A tryptophan sits amid the beta strands that form this binding site, flanked by aliphatic and charged side chains. The target is a DUF7718 domain-containing protein from Chloroflexota, possibly just one domain of it, and the binder was a nanobody. All structures and binding effects here came from computational prediction, not from bench experiments.

Target: MSETQFIVYLDEAQRNRYRHWHIWRFGEITGFLIQYEAFINEQWYPVVRYDATHGQPHRDVLHPDGSQSKEMYSYYNNAEVVTIGKQDIFRNWQQYRASFEREMER

Starting nanobody: QVQLQESGGGLVQAGGSLRLSCAASGTTSSIDSMGWYRQAPGKEREFVATIIGPGYIIYADSVKGRFTISRDNAKNTVYLQMNSLKPEDTAVYYCAVSLLGGILRTYWGQGTQVTVSS

This is the structural model for those sequences.
Amino acid sequence: MSETQFIVYLDEAQRNRYRHWHIWRFGEITGFLIQYEAFINEQWYPVVRYDATHGQPHRDVLHPDGSQSKEMYSYYNNAEVVTIGKQDIFRNWQQYRASFEREMER
Amino acid sequence: QVQLQESGGGLVQAGGSLRLSCAASGTTSSIDSMGWYRQAPGKEREFVATIIGPGYIIYADSVKGRFTISRDNAKNTVYLQMNSLKPEDTAVYYCAVSLLGGILRTYWGQGTQVTVSS
């Protein structure tokens, strides 16, 4: 079993980051967490999360009120969803941040 | 530069409970995640449970519903409450702590023995 974890900052001010965690065993990803995190009002918030909790890969869009919106990726394997999640976060983190901040102001 | 002190292991009968603790000292201001791993004789070290970053908790399937991980950030201490213990849970349990200082670096404790008898 091997484990990989790292963070990539998405901007120079280091207020936006991509978190990557996975467990690798026998040529397969058997667990993963791909997450966009935003630094707002002096704390880090998870904003978008891809994982395979409960056996199927999915995306959670996390809201400031503690609720979440879930999208299942049931016909994809874990490695595919890691790739999808990374691409989604790198391409769209600014939109995710703006939506999250707008919700905080309500 | 972080030091890890594990405690709480021992011998317990099947169905029993143990609570593991791991206190981090030294350079602790950059602690990102804290977790538990285990290694039985002749087997690979396996993931048990971890608290990652802003509070995401992950359990291995083999321990879900029986084990509970928690942390006390003021004490830089992570706990593993182990209930409904089985002989298959017999292993050396290791604390692992990841520090964020440009990159994540993981530090390991010395391990504490848990033995579950039938």
């Amino acid at each position: 079993m091997s484990e990989t974890q790292f963070i990539v900052y998405l901007d120079e001010a280091q207020r936006n980051r991509y978190r990557h965690w996975h467990i690798w065993r026998f040529g397969e990803i058997t667990g993963f967490l791909i997450q966009y995190e935003a630094f707002i009002n002096e704390q880090w918030y998870p904003v978008v999360r891809y994982d395979a909790t409960h056996g199927q890969p999915h995306r959670d869009v996390l809201h400031p009120d503690g609720s979440q919106s879930k999208e299942m990726y049931s016909y994809y394997n874990n490695a595919e969803v890691v790739t999808i999640g990374k691409q989604d976060i790198f391409r769209n983190w600014q939109q995710y941040r703006a939506s999250f901040e707008r919700e905080m102001e309500r | 530069q972080v030091q890890l002190q594990e405690s709480g292991g021992g011998l317990v009968q099947a169905g029993g409970s143990l609570r593991l603790s791991c206190a981090a000292s030294g350079t602790t201001s950059s602690i990102d995640s804290m977790g538990w791993y285990r290694q039985a004789p002749g087997k690979e070290r396996e993931f048990v449970a971890t608290i990652i970053g802003p509070g995401y908790i992950i359990y291995a399937d083999s321990v879900k519903g029986r084990f509970t991980i928690s942390r006390d950030n003021a004490k830089n201490t992570v706990y593993l409450q182990m209930n409904s213990l089985k002989p298959e849970d017999t292993a050396v349990y290791y604390c692992a702590v990841s520090l964020l200082g440009g990159i994540l670096r993981t530090y390991w404790g010395q391990g504490t023995q848990v033995t579950v008898s039938s």

Numbering runs sequentially along each chain, with no antibody scheme. The tryptophan, target W21, initially met binder F47 in the framework and I52 and I58 in CDR2. Binder D32 in CDR1 paired with target R19, while CDR3 lay along target Q5 to I7. Each round edited the best design so far and was compared with it.

## Round 1: positions 32 and 104

Changing D to A at position 32 and L to E at position 104 was predicted to strongly destabilize the complex. Binder D32 had formed a salt bridge with target R19, and L104 in CDR3 had rested against target Q5, F6 and I7. The variant had no reliable pose. Losing a charge pair and putting an acid on a partly hydrophobic patch could each have hurt.

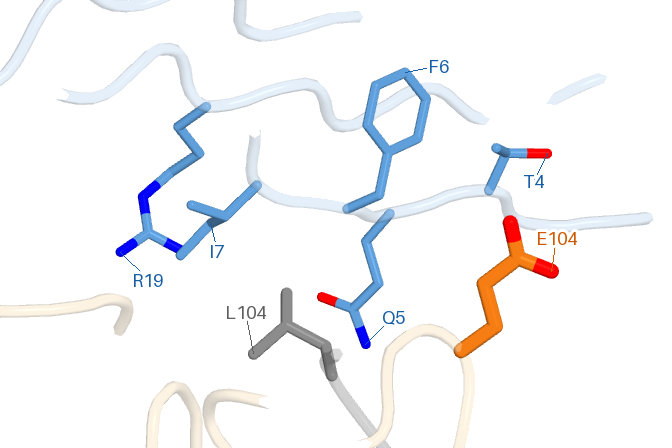
L to E at position 104, overlaid on the earlier pose near target Q5, F6 and I7, with the old side chain gray, the new one orange and target residues blue. The close-ups each come from a single predicted structure, whose polar contacts are dashed; the text follows the consensus of the predictions, so the two can differ.

## Round 2: positions 54 and 106

Together, P to D at position 54 and T to R at position 106 were predicted to stabilize the complex. In CDR3, the threonine had only grazed target Q5, whereas the longer, positive arginine made a salt bridge with target E3. In CDR2, the aspartate kept the proline's contact with target P46 but brought a like charge near target E37. The salt bridge seemed the likelier benefit, though it was not isolated. Both edits were kept.

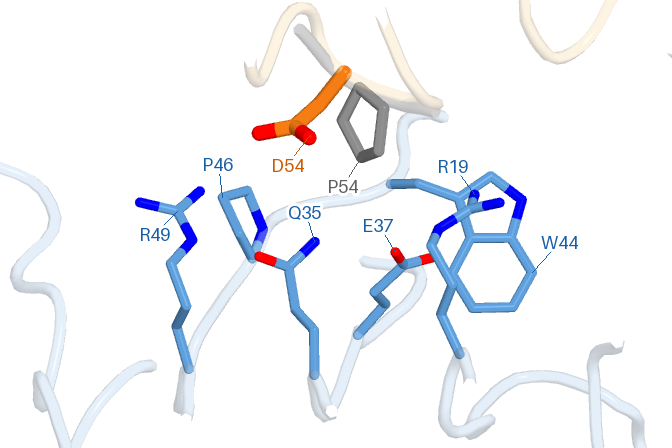
P to D at position 54, beside target E37, P46 and R49.

## Round 3: position 58

Replacing I with Y at position 58 stabilized the predicted complex and was carried forward. The tyrosine still lay against target W21, but also reached target G31 and hydrogen-bonded to the backbone of target T30, suggesting a use for both ring and hydroxyl. Binder T50 now met W21 too, and binder D54 gained a hydrogen bond to target Q35 and a salt bridge with target R49. Binder E44 lost its hydrogen bond to the target M1 backbone.

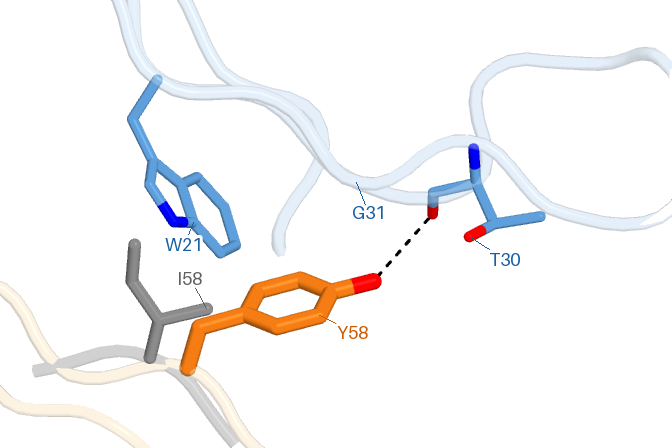
I to Y at position 58, with target W21, T30 and G31.

## Round 4: positions 32 and 54

Large destabilization was predicted for D to E at position 32 combined with D to P at position 54. The longer acid still paired with target R19. Proline leaned on target E37 and P46, giving up the aspartate's bonds to target Q35 and R49, and binder S98 lost its hydrogen bond to target Q5. The extra length at 32 may have shifted the fit, but neither edit could be singled out.

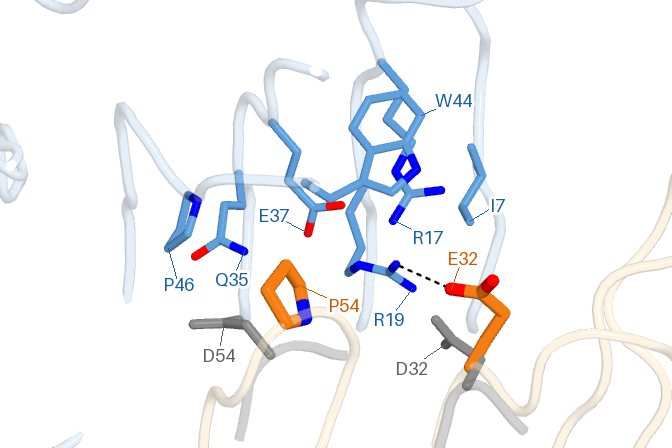
D to P at position 54 and D to E at position 32, with target R19, E37 and P46.

## Round 5: positions 56 and 58

Y to G at position 56, with Y to K at position 58, was predicted to destabilize the complex severely. Binder Y56 had covered target L33, R49 and D51 and hydrogen-bonded to target T53, while Y58 had covered target W21 and G31. No dependable pose emerged, plausibly because two broad CDR2 rings disappeared at once.

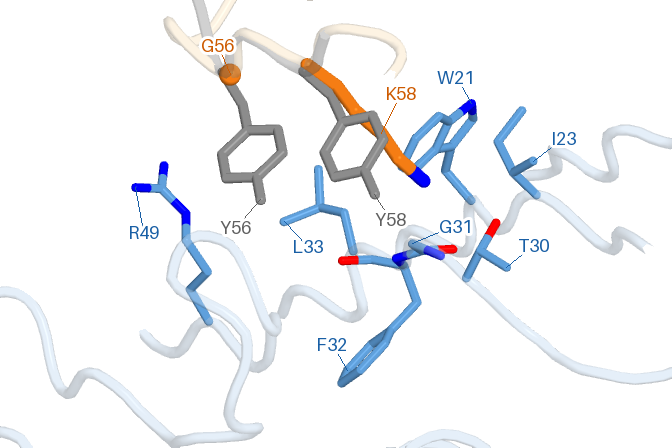
Y to G at position 56 and Y to K at position 58, overlaid on the earlier pose near target W21, G31, L33 and R49.

## Round 6: position 54

Swapping D for T at position 54 left predicted stability about unchanged, and the aspartate stayed. Threonine sat against target W44 and P46. It gave up the bonds to target Q35 and R49 but also removed the like charge near target E37, so gains and losses may have cancelled.

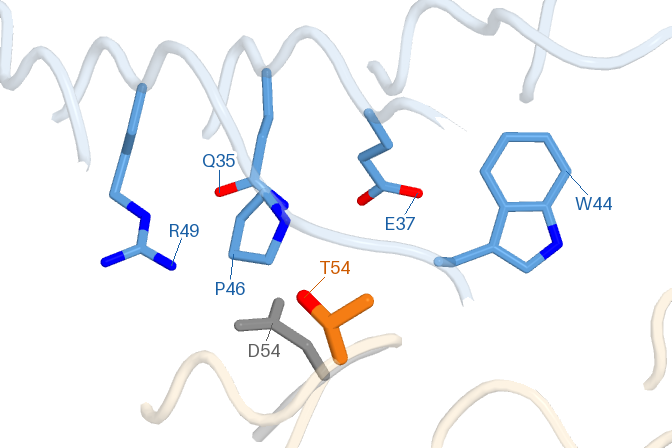
D to T at position 54, among target Q35, E37, W44, P46 and R49.

## Round 7: position 53

G to S at position 53 sharply destabilized the modelled complex. This CDR2 glycine had just brushed target R19. Serine made no consistent target contact, and neighboring binder I52 came away from target W21. The loop may need glycine's backbone freedom to seat I52.

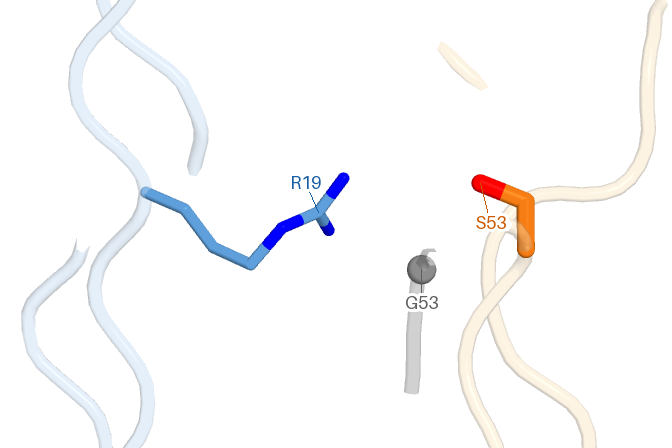
G to S at position 53, near target R19.

## Round 8: positions 53 and 54

The pairing of G to L at position 53 and D to G at position 54 was predicted to destabilize the complex. Leucine reached target E37 and W44 and made a backbone hydrogen bond with target Q35. The new glycine only skimmed target P46 and R49, losing the salt bridge, and binder S98 let go of target Q5. The new contacts apparently did not repay the losses.

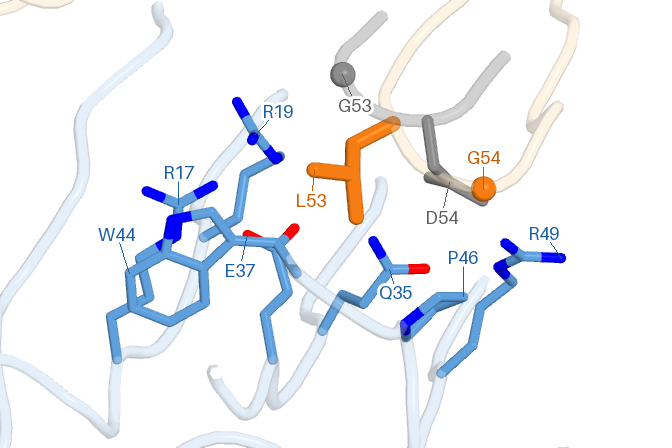
G to L at position 53 and D to G at position 54, with target Q35, E37, W44, P46 and R49.

## Round 9: position 50

With T to D at position 50, the prediction was a heavily destabilized complex. The CDR2 threonine had been in contact with target W21, and the variant could not be placed with confidence. A carboxylate against that ring would probably shed water without gaining a charge partner.

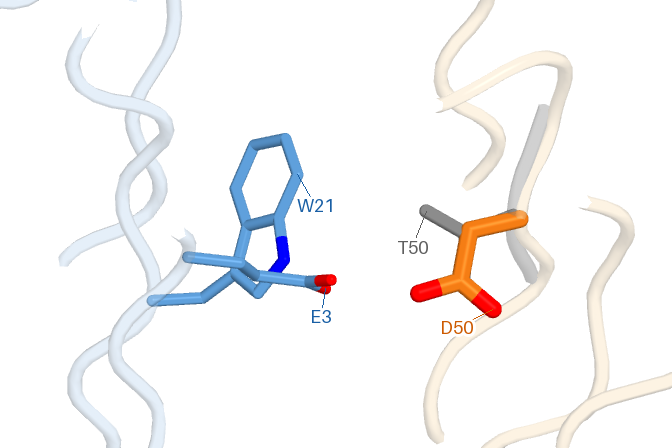
T to D at position 50, overlaid on the earlier pose near target E3 and W21.

## Round 10: positions 54 and 58

Predicted stability hardly moved after D to I at position 54 and Y to W at position 58, so neither was kept. Isoleucine traded the aspartate's polar bonds for packing against target E37, W44, Y45 and P46. Tryptophan held target W21 and G31 but lacked the hydrogen bond to target T30. It also picked up target I23, which binder F47 lost.

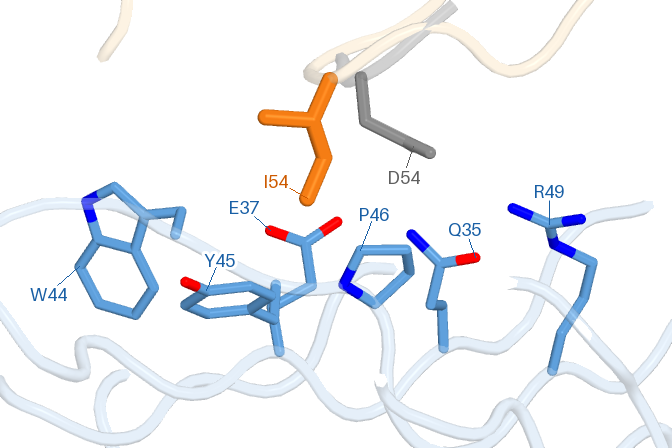
D to I at position 54, against target E37, W44, Y45 and P46.

## Round 11: positions 33 and 106

S to G at position 33 plus R to D at position 106 was predicted to destabilize the complex greatly. The CDR1 serine had only lightly touched target Q5, while the arginine had paired with target E3. No trustworthy pose resulted. Facing E3 with another acid was a likely problem, though glycine may also have loosened CDR1.

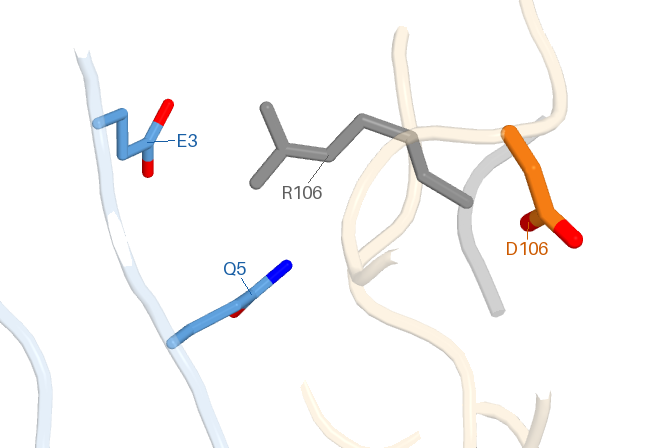
R to D at position 106, overlaid on the earlier pose near target E3 and Q5.

## Round 12: position 33

Going from S to I at position 33 brought a large predicted destabilization. Isoleucine pressed on target Q5 more fully than serine had, but binder D54 lost its hydrogen bond to target Q35 and moved away from target E37. The added bulk may have nudged the nanobody out of position.

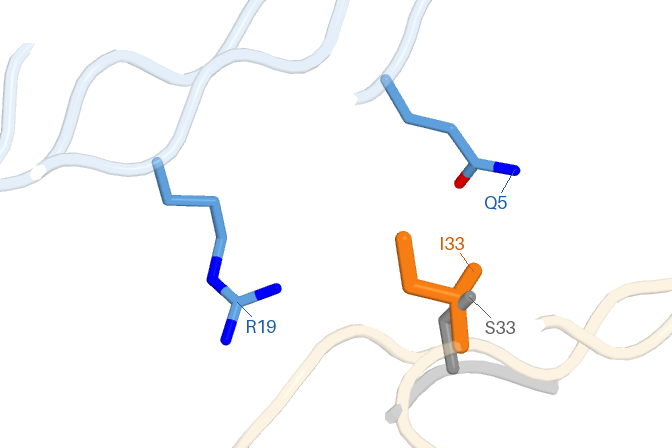
S to I at position 33, with target Q5 and R19.

## Round 13: position 33

S to N at position 33 was predicted to destabilize the complex. Asparagine turned serine's faint contact with target Q5 into a hydrogen bond, so the contacts alone did not explain the result. Even this modest increase in size may have been too much.

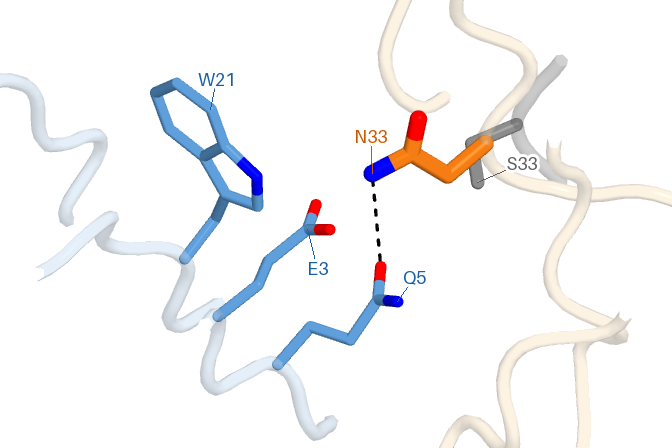
S to N at position 33, with target E3, Q5 and W21.

## Round 14: position 58

On its own, Y to W at position 58 destabilized the predicted complex. The larger ring still covered target W21 and G31, but the hydrogen bond to the target T30 backbone vanished, as did that between binder D54 and target Q35. This pointed to a role for tyrosine's hydroxyl, and suggested that isoleucine at 54 had offset a cost in round 10.

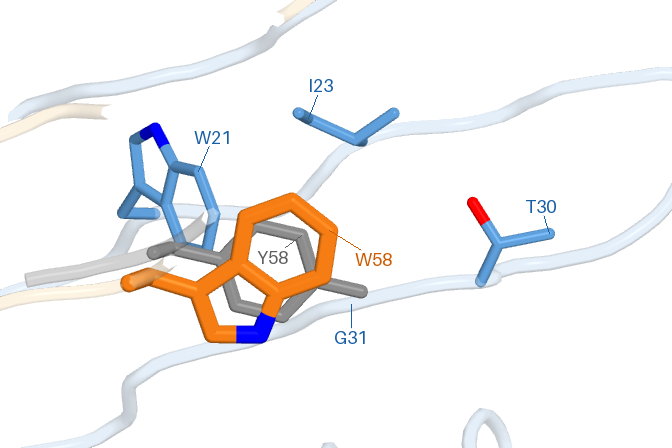
Y to W at position 58, with target W21, I23, T30 and G31.

## Round 15: position 52

Substituting I with K at position 52 was predicted to destabilize the complex drastically. The isoleucine had nestled among target R19, W21 and L33, and the lysine variant found no convincing pose. Burying a positive charge there, beside an arginine, was probably costly.

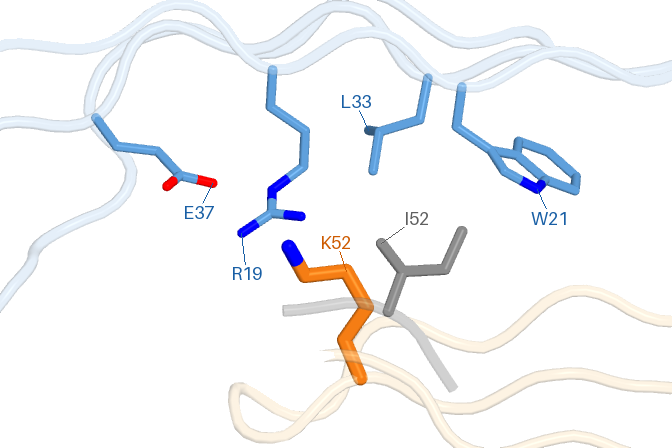
I to K at position 52, overlaid on the earlier pose near target R19, W21 and L33.

## Round 16: position 58

For Y to E at position 58, the predicted destabilization was large. Glutamate still touched target W21 but lost target G31 and the hydrogen bond to target T30. New framework links, from binder E44 to the target M1 backbone and binder E46 to target R25, evidently did not make up for replacing the ring with a charge.

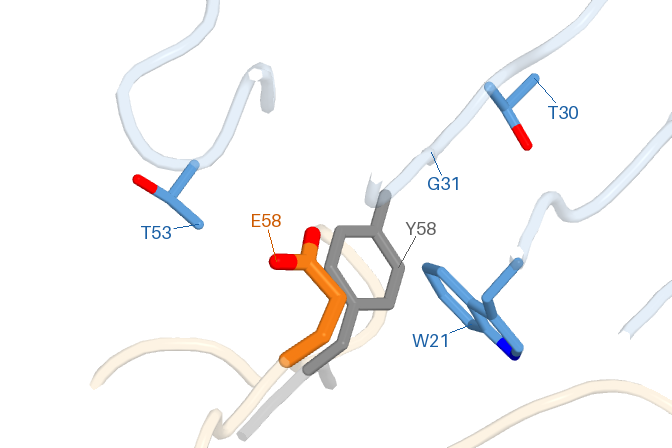
Y to E at position 58, with target W21, T30 and G31.

## Round 17: positions 56 and 103

Y to F at position 56 and I to V at position 103 were jointly predicted to stabilize the complex, and both were retained. Phenylalanine kept target L33, R49 and D51, and lay against target T53 instead of hydrogen-bonding to it. Binder Y58 also reached T53, and binder Y37 met target M1. Position 103 in CDR3 had no lasting target contact either way. Closer packing without the hydroxyl was a plausible cause, though an indirect effect of valine remained possible.

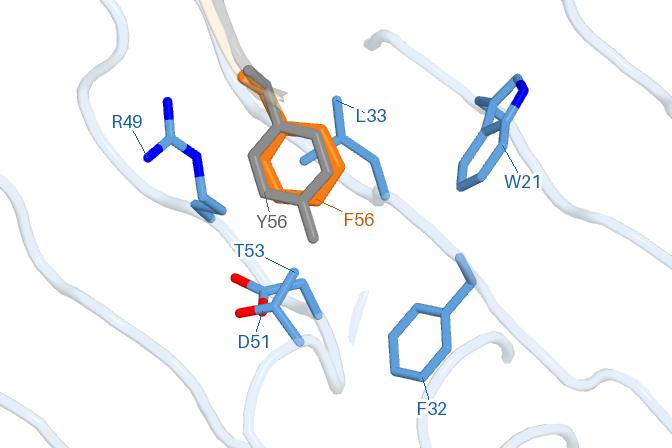
Y to F at position 56, with target L33, R49, D51 and T53.

## Round 18: positions 33 and 104

Combining S to R at position 33 with L to V at position 104 markedly destabilized the modelled complex. Arginine gained a salt bridge with target E3, but the shorter valine kept only target Q5, losing target F6 and I7. Binder Y58 also left target T53. Crowding at 33 and lost reach at 104 could both have contributed.

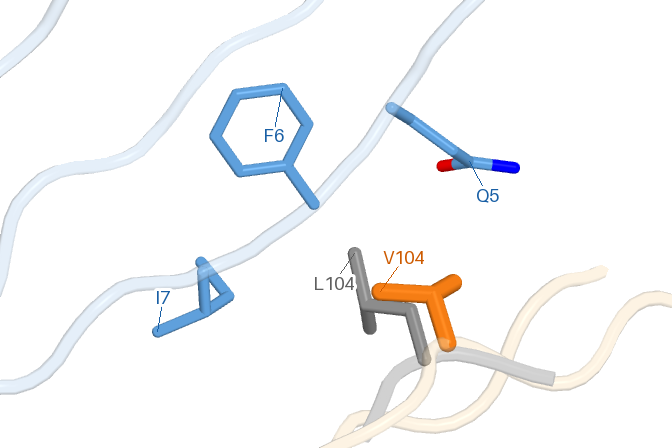
L to V at position 104, with target Q5, F6 and I7.

## Round 19: position 33

S to F at position 33 was predicted to destabilize the complex substantially. The ring reached target Q5 and W21, well beyond serine's light touch. Meanwhile, packing was lost between binder Y37 and target E3, binder I52 and target L33, and binder L104 and target I7. It seemed to act as a wedge.

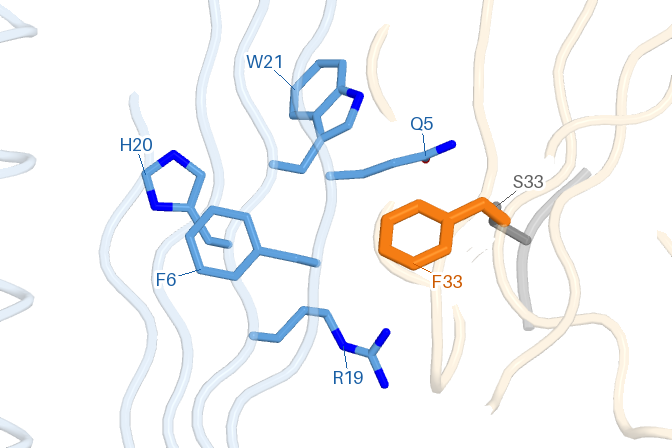
S to F at position 33, with target Q5, R19 and W21.

## What the predictions favor

The best design overall came from round 17. It carried P to D at position 54, Y to F at position 56, I to Y at position 58, I to V at position 103 and T to R at position 106. Its interface was modelled confidently, and its complex was predicted to be far more stable than the starting one.

Final nanobody: QVQLQESGGGLVQAGGSLRLSCAASGTTSSIDSMGWYRQAPGKEREFVATIIGDGFIYYADSVKGRFTISRDNAKNTVYLQMNSLKPEDTAVYYCAVSLLGGVLRRYWGQGTQVTVSS

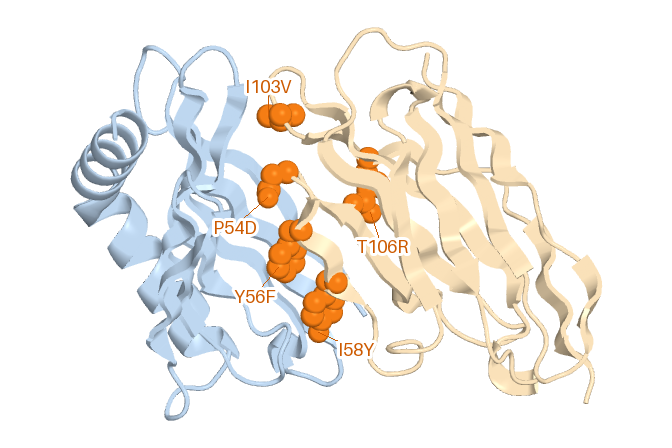
The final complex, with the target pale blue, the binder pale orange and side chains that differ from the start as orange spheres.

The predictions favored uncharged side chains around target W21, supplied by binder F47, T50, I52 and Y58. Charges placed at 50, 52 or 58 all fared badly. Tyrosine did best at 58, where it could also bond to the target T30 backbone, while the ring at 56 needed no hydroxyl to cover target L33 and its neighbors.

Around that core, the favored design matched target R19 with binder D32 and target E3 with binder R106, and laid leucines at 100 and 104 against the target strand carrying I7. These preferences were less certain, because 32, 104 and 106 changed only alongside other edits and 100 never changed. Position 54 was more forgiving, accepting aspartate or threonine.

Finally, the predictions favored keeping binder S33 and G53 small. Every larger residue tried at either position came with predicted destabilization, even when it made new contacts of its own.